User: The target is a type II toxin-antitoxin system mRNA interferase toxin of the RelE/StbE family, from Apilactobacillus.

Target sequence, possibly a single domain: MIVTGVNLMAKLRFRPSRDFNIELKRLSKLDRSIVSEVRAAIDILLEMNSLPEEFKDHQLKNELSDYREFHIRDTPKYRQPSQINDVIITYSVNYGDLVLTAIHIGTHKSIFGK

Starting minibinder: MSKLEEFIRKLKNGEFDFDKDLEEVLEEYKDNGSIKLFYRKLRRALKKGSISEEEKESLKKFLLIALRNVEEEEEAAQ

This is the structural model for those sequences.
């Protein structure tokens, strides 16, 4: 079975959730460069349907298996986690509609703990 | 032709020197979020001294996207 180039070359549309927009705006007040960082990562994902391994992009487990997450920033060695140095994005892709939905951006604790 | 347009042209034409030209990009745009992300995520690949052709192609695409975002931000600031 040969997959045509349509799915591999089709650009996804970007749909941020309301929560994602609120969370990103909050982060941008702490460190404005996050906006450019997020835009670059999302653009790669939309155009290439994948991210380099350093982003740690992966499917979530169990009831969340329709969702994925990747890392914009990782806490540096010898530093405490903070809102600006532990930054991940959760998202989903609807391949029927060709839409990527960004769901949350924040720390592991802020997203998964509450 | 602007310096930014020259970097993009070099990347597209296979003329981009990942030792010399990349250093210049990082110095010129060190405060730009897209460039900071590129360096932070890909510096391990850039520093190991030998990268596969597949890795080079990924780096090229990422850098093109990052530089395009720089271009859009500079145009929006005018």
């Amino acid at each position: 079975m040969i997959v045509t180039g349509v799915n591999l070359m089709a650009k996804l549309r970007f749909r941020p959730s309301r929560d994602f927009n609120i969370e990103l705006k909050r982060l941008s007040k702490l460190d404005r460069s996050i906006v450019s960082e997020v835009r670059a990562a999302i653009d790669i994902l939309l155009e290439m349907n994948s991210l380099p391994e350093e982003f740690k992009d992966h499917q979530l487990k169990n009831e969340l298996s329709d969702y994925r997450e990747f890392h914009i920033r990782d806490t540096p060695k010898y530093r405490q986690p903070s809102q600006i140095n532990d930054v991940i994005i959760t998202y989903s892709v609807n391949y029927g509609d060709l839409v990527l939905t960004a769901i949350h951006i924040g720390t592991h604790k802020s997203i998964f703990g509450k | 032709m602007s310096k930014l347009e020259e970097f993009i042209r070099k990347l597209k034409n296979g003329e981009f020197d990942f030792d010399k030209d990349l250093e210049e990009v990082l110095e010129e745009y060190k405060d730009n979020g897209s460039i900071k992300l590129f360096y932070r995520k890909l510096r391990r690949a850039l520093k190991k001294g030998s990268i596969s052709e597949e890795e080079k192609e990924s780096l090229k695409k990422f850098l093109l996207i990052a530089l395009r975002n720089v271009e859009e931000e500079e145009e929006a600031a005018q």

All structures and binding outcomes here are computed predictions, not measurements.

In round one, does the binder's affinity stay intact with L37V/R40N/R44I/E73R?

Reply: No, predicted affinity drops sharply. In the starting binder, L37 rests against target E37, A41 and F55, while R40 and R44 form salt bridges to target E37 and E54. The variant has no reliable bound structure. Shortening the leucine and removing those charges could both hurt, but no swap is isolated. The starting design remains the parent sequence, the best so far.

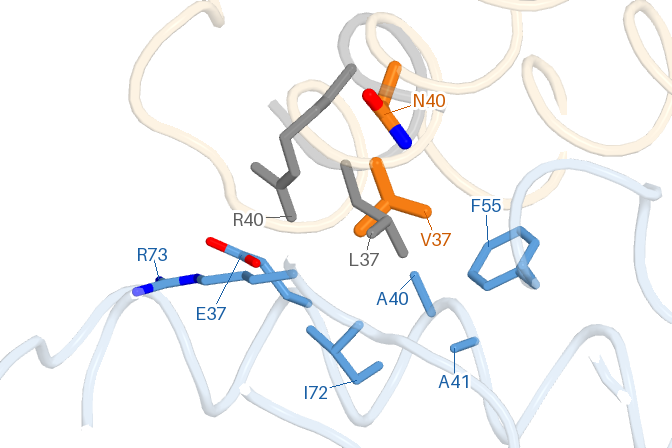
L37V and R40N are overlaid on the parent pose near target E37, F55 and I72, with old side chains gray, new ones orange and target residues blue. Each close-up shows one of several predicted models, with close polar atoms joined by dashes; the description keeps to bonds found in a majority of the models.

User: Is I65F harmful or helpful?

Reply: Very harmful, the prediction suggests. Binder I65 nestles against target D43, I44 and E47, and with phenylalanine there the binder cannot be placed with confidence. The site probably lacks room for a rigid aromatic ring.

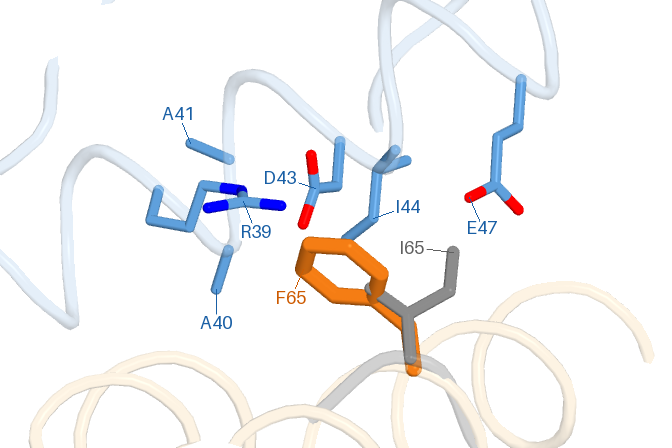
I65F is overlaid on the parent pose beside target D43, I44 and E47.

User: Classify R44K/S58E as affinity-enhancing, affinity-reducing or neutral.

Reply: Affinity-enhancing, as modelled, and it becomes the parent sequence. Binder K44 gives up the arginine's salt bridge to target E54, while binder E58 just reaches target P52. Elsewhere, binder L37 adds contact with target A40. These modest shifts do not clearly explain the gain.

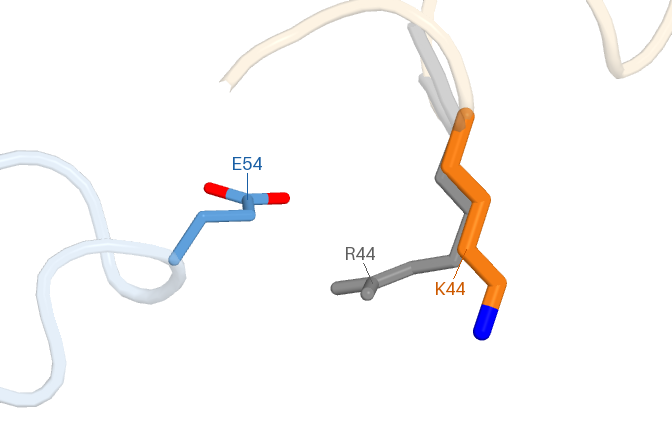
R44K is shown with target E54.

User: With L37R/I65E/E72Q, does the binder become less sticky toward the target?

Reply: Yes, far less sticky in the prediction, with no dependable binding arrangement. Binder L37 and I65 cover a largely nonpolar patch including target A40, A41, I44 and F55, where burying charges is likely costly. E72Q also removes the charge that pairs with target R39.

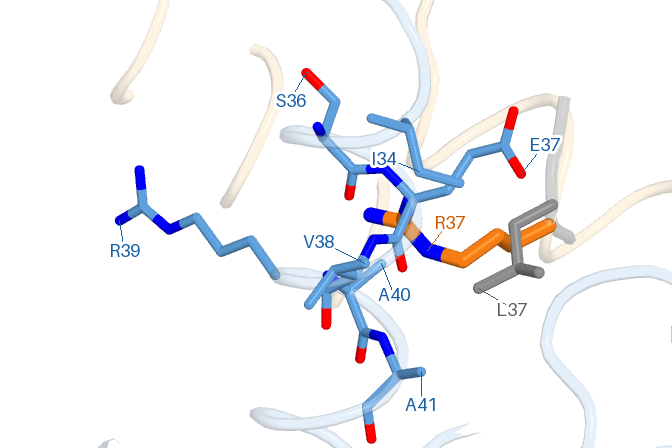
L37R is superimposed on the parent pose near target E37, A40 and A41.

User: Does K36R/K41F/K47R/E58S weaken the interaction?

Reply: Yes, it greatly weakens the predicted interaction and leaves the binder's placement uncertain. In the parent sequence, K41 hydrogen-bonds to the backbone of target E54 and H71 and pairs with target D74. Phenylalanine can do neither, which makes K41F a plausible culprit among the four swaps.

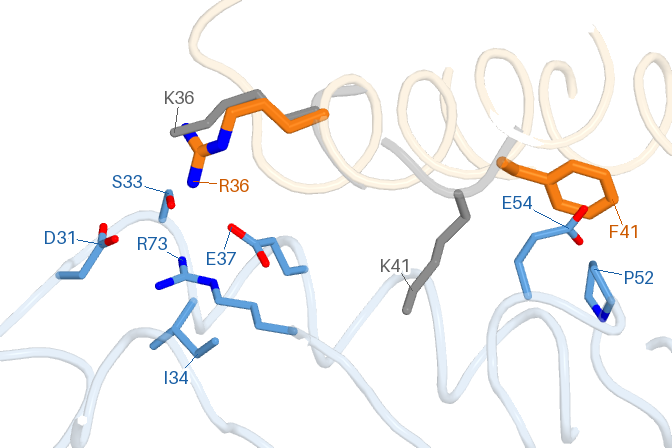
K41F and K36R are overlaid on the parent pose near target S33, E37, P52 and E54.

User: Does S34H/N69G leave affinity intact?

Reply: No, computed affinity falls steeply, and no trustworthy complex emerges. Binder S34 hydrogen-bonds to the backbone of target S36, while binder N69 leans on target R39 and bonds to target D43. Histidine may crowd the first site, and glycine removes the side chain at the second and may loosen the helix.

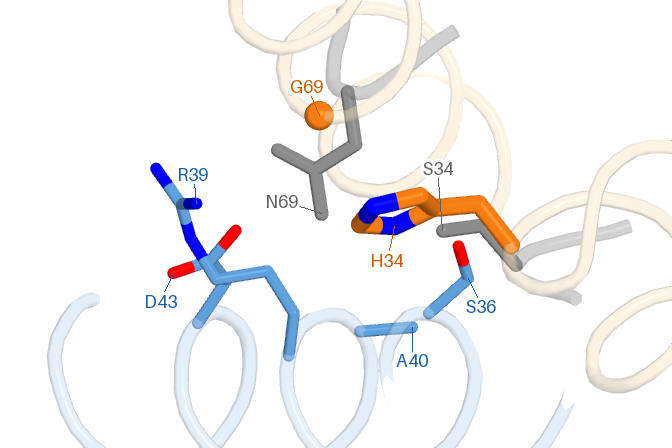
S34H and N69G appear with target S36, R39, A40 and D43.

User: Is F62M harmful or helpful?

Reply: Helpful, according to the prediction, so it joins the parent sequence. Binder F62 contacts target I44, P52 and F55, whereas methionine here contacts target I44, M48 and P52. A flexible nonpolar chain may follow this surface better than a rigid ring does.

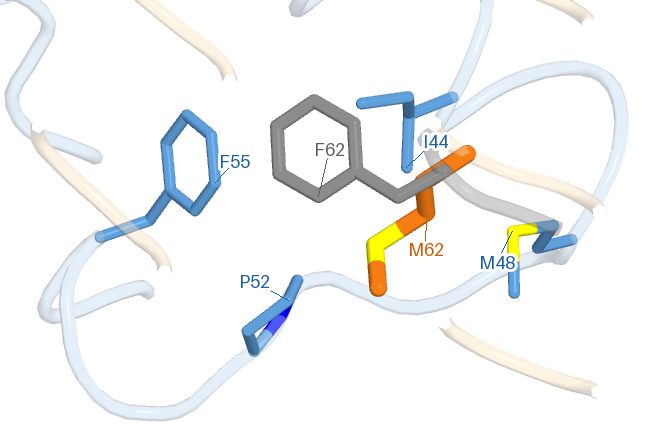
F62M is shown among target I44, M48, P52 and F55.

User: How would you classify the effect of N32T/G33E/L37V/E72R on affinity?

Reply: Strongly affinity-reducing, as predicted, with no settled pose. Binder G33 lies close to target S33, S36 and E37, so glutamate may bring crowding and repulsion. L37V shortens a central nonpolar side chain, and E72R puts a positive charge where the binder pairs with target R39. Any of these could contribute.

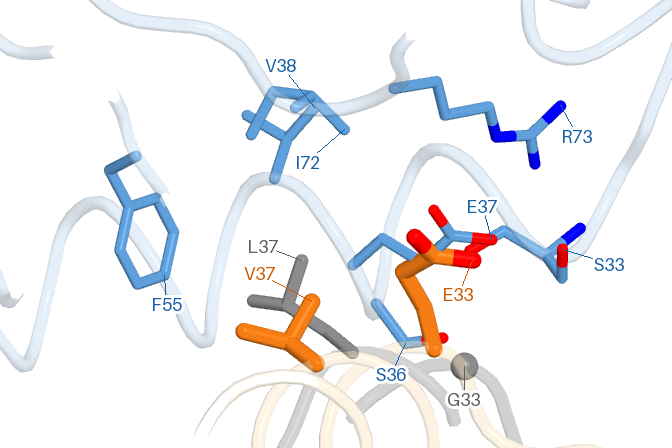
L37V and G33E are overlaid on the parent pose near target S33, S36, E37 and F55.

User: Does L37M/E58L/K61M/M62V make the binder less sticky?

Reply: Yes, it is expected to be much less sticky, and its docking is unresolved. Binder L37 fits against target E37, A40, A41 and F55, and binder M62 against target I44, M48 and P52. All four replacements are nonpolar, which suggests that greasiness is not enough without a matching shape.

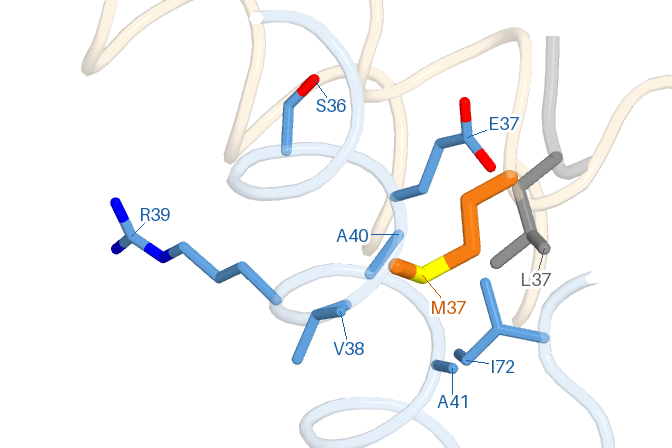
L37M is superimposed on the parent pose beside target E37, A40, A41 and I72.

User: Does N32H/S34A/E73D weaken the interaction?

Reply: No, the modelled interaction tightens, and all three swaps carry forward. Binder D73 gains a salt bridge to target R39, and binder H32 brushes target S36 and R39. Binder A34 loses serine's hydrogen bond to the target S36 backbone. The new charge pair may outweigh that loss, though other contacts shift too.

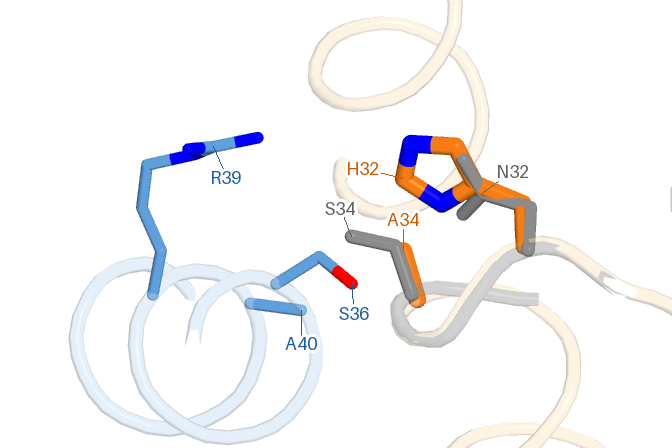
S34A and N32H appear with target S36, R39 and A40.

User: Is affinity intact after K36R/R40E/K41E/E72S?

Reply: No, predicted affinity drops. R40E loses a salt bridge to target E37 and a hydrogen bond to the target I72 backbone. K41E loses its bonds to the target backbone and target D74, and sets a negative charge beside target E54. Binder R36 gains a bridge to target E37, apparently too little to offset two charge reversals facing an acidic surface.

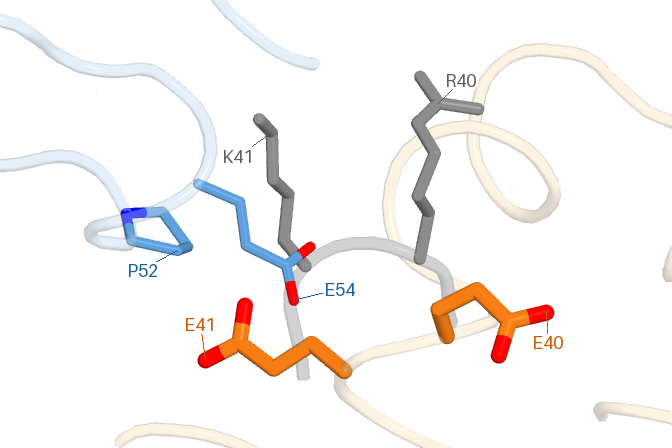
K41E and R40E are shown with target P52 and E54, with the parent binder overlaid on the new pose.

User: Is G33Y/L42N harmful or helpful?

Reply: Very harmful to predicted binding. The backbone of binder G33 hydrogen-bonds to target S36, whereas tyrosine only rests against that residue. Binder N42 meets target P52, while binder E58 loses its contact there. The bulky ring may prevent a close approach, although losing the leucine could also matter.

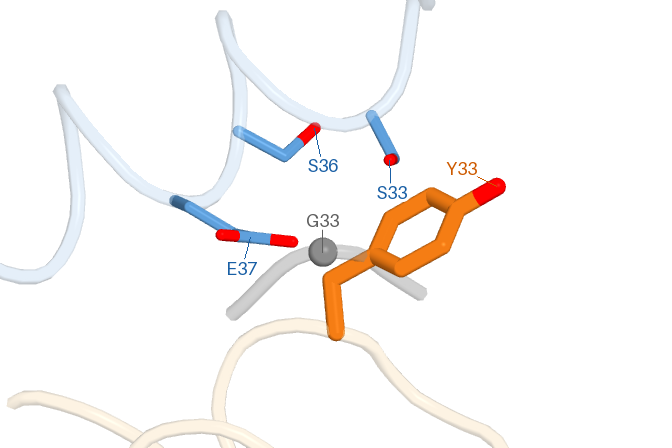
G33Y is shown beside target S33, S36 and E37.

User: Classify G33P/R40L/E58Q/K61G: enhancing, reducing or neutral?

Reply: Strongly reducing for computed affinity, with no credible bound pose. Leucine cannot reproduce binder R40's polar bonds to target E37 and I72, and glycine removes the side chain lying against target M48. Introducing proline and glycine may also disturb the binder's helices.

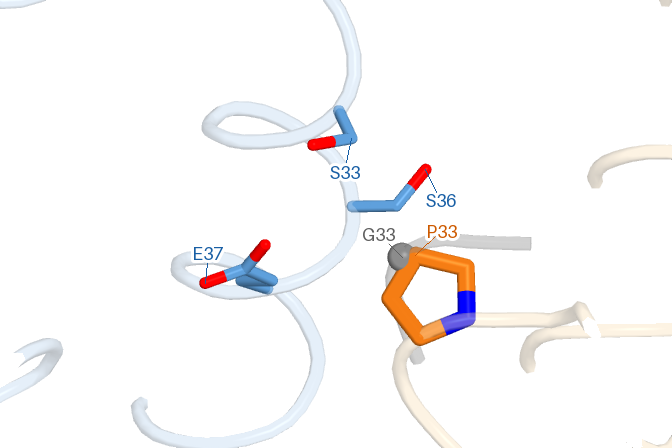
G33P is shown near target S33, S36 and E37.

User: With K41R/M62Y, does the binder become less sticky?

Reply: Yes, less sticky as modelled. Binder R41 pairs with target E54 but loses lysine's bridge to target D74 and its bonds to the backbone of target E54, H71 and I72. Binder Y62 keeps most of methionine's contacts but misses target F55, which M62 reaches in the current parent sequence. Positive charge alone may be insufficient at position 41, though this round cannot separate the swaps.

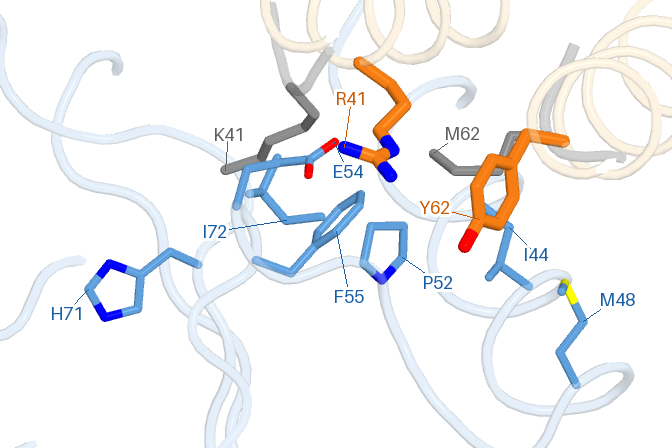
K41R and M62Y appear with target I44, M48, E54, F55 and H71.

User: Does K36M/K61L/I65N/E72K weaken the interaction?

Reply: Yes, the predicted interaction is far weaker and its geometry unclear. Binder I65 lies across target D43, I44, E47 and M48, and polar asparagine is probably a poor substitute. E72K may add repulsion near target R39.

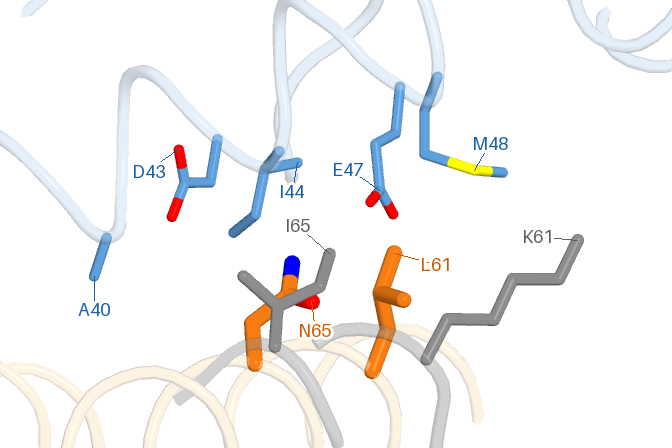
I65N and K61L are shown with target D43, I44, E47 and M48.

User: Does I35V/E55K/K61R/E71R leave affinity intact?

Reply: Predicted affinity actually increases, and this becomes the parent sequence. Binder K55 forms a new salt bridge to target E54, while binder R61 keeps lysine's contact with target M48. Binder V35 and R71 make no lasting contact, and binder L37 now also reaches target I72. Better charge matching is a plausible reason, but no single swap can be credited.

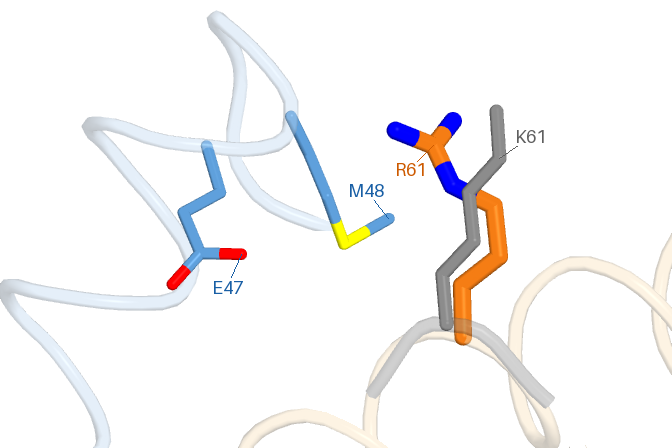
K61R is shown beside target E47 and M48.

User: Is L22V harmful or helpful?

Reply: Neither, apparently: predicted binding is about the same, and the parent sequence keeps L22. This position lies in the binder's second helix, where neither side chain engages the target. Binder N69 gains a bond to the target A40 backbone without evident benefit.

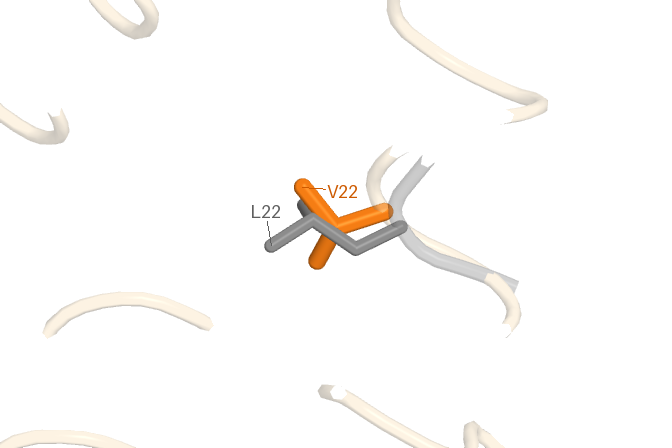
L22V is shown with no target residue near enough to draw.

User: How would you classify K36H/K41N/A45N/K55Y?

Reply: Strongly affinity-reducing in the prediction. Binder N41 and N45 both hydrogen-bond to target E54, but K41N loses contact with target F55 and the backbone of target H71 and I72. K55Y also removes the salt bridge to target E54. Short neutral side chains seem unable to replace lysine's reach and charge.

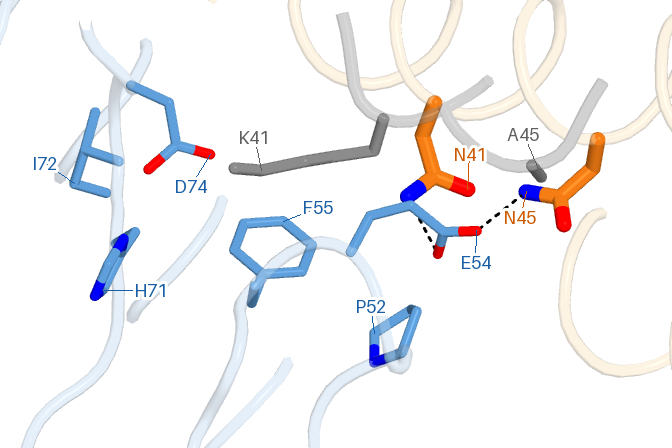
K41N and A45N appear with target E54, F55, H71, I72 and D74.

User: With N69W, does the binder become less sticky?

Reply: Yes, it is predicted to be less sticky. Binder N69 hydrogen-bonds to target R39 and D43. Tryptophan lies against target R39, A40 and D43 and keeps a bond to D43, but loses those to R39. Elsewhere, binder L37 loses target I72. A compact polar side chain seems to suit this charged edge better.

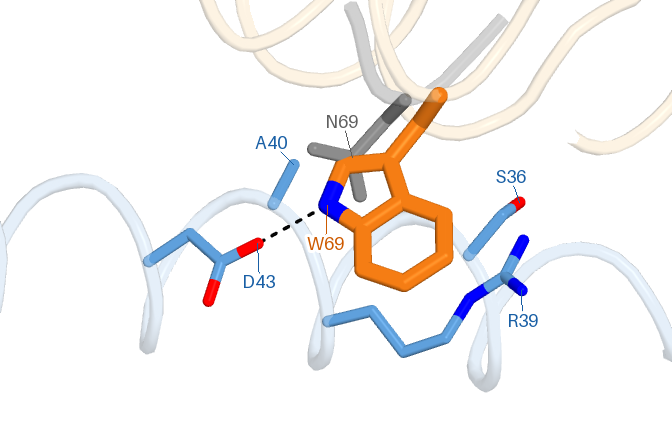
N69W is shown with target S36, R39, A40 and D43.

User: Which design comes out best overall?

Reply: The parent sequence from round sixteen, which combines R44K/S58E, F62M, N32H/S34A/E73D and I35V/E55K/K61R/E71R. Its predicted binding is far better than the starting design's, and its interface is modelled with confidence.

Its sequence is: MSKLEEFIRKLKNGEFDFDKDLEEVLEEYKDHGAVKLFYRKLRKALKKGSISEEKKEELKRMLLIALRNVREDEEAAQ

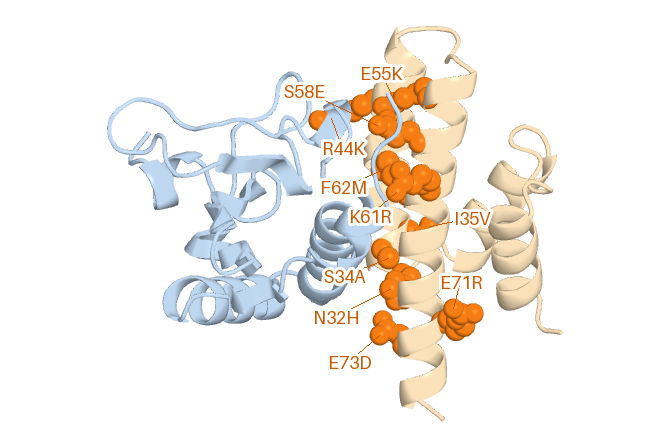
The final complex shows the target in pale blue and the binder in pale orange, with side chains changed from the start as orange spheres.

User: What does this target want from a binder?

Reply: The predictions favor a closely fitted nonpolar center on the binder's third and fourth helices. Binder L37 covers target A40, A41, F55 and I72, while binder M62 and I65 cover the area around target I44 and M48. Single swaps give the clearest evidence, favoring methionine over phenylalanine at 62, isoleucine over phenylalanine at 65, and asparagine over tryptophan at the polar edge position 69.

Around that center, they favor complementary charges. Binder R40, K44, K48, K55 and R68 pair with target E37, D74, E53, E54 and E47, respectively, and binder D73 pairs with target R39. Lysine at binder position 41 reaches the backbone of target H71 and I72, and glycine at 33 sits close against target S36.

The predictions disfavor aromatic bulk at binder positions 65 and 69. From grouped swaps, and so less certainly, they also disfavor replacing binder G33, L37 or K41, making position 65 polar, or turning positions 40 and 41 acidic.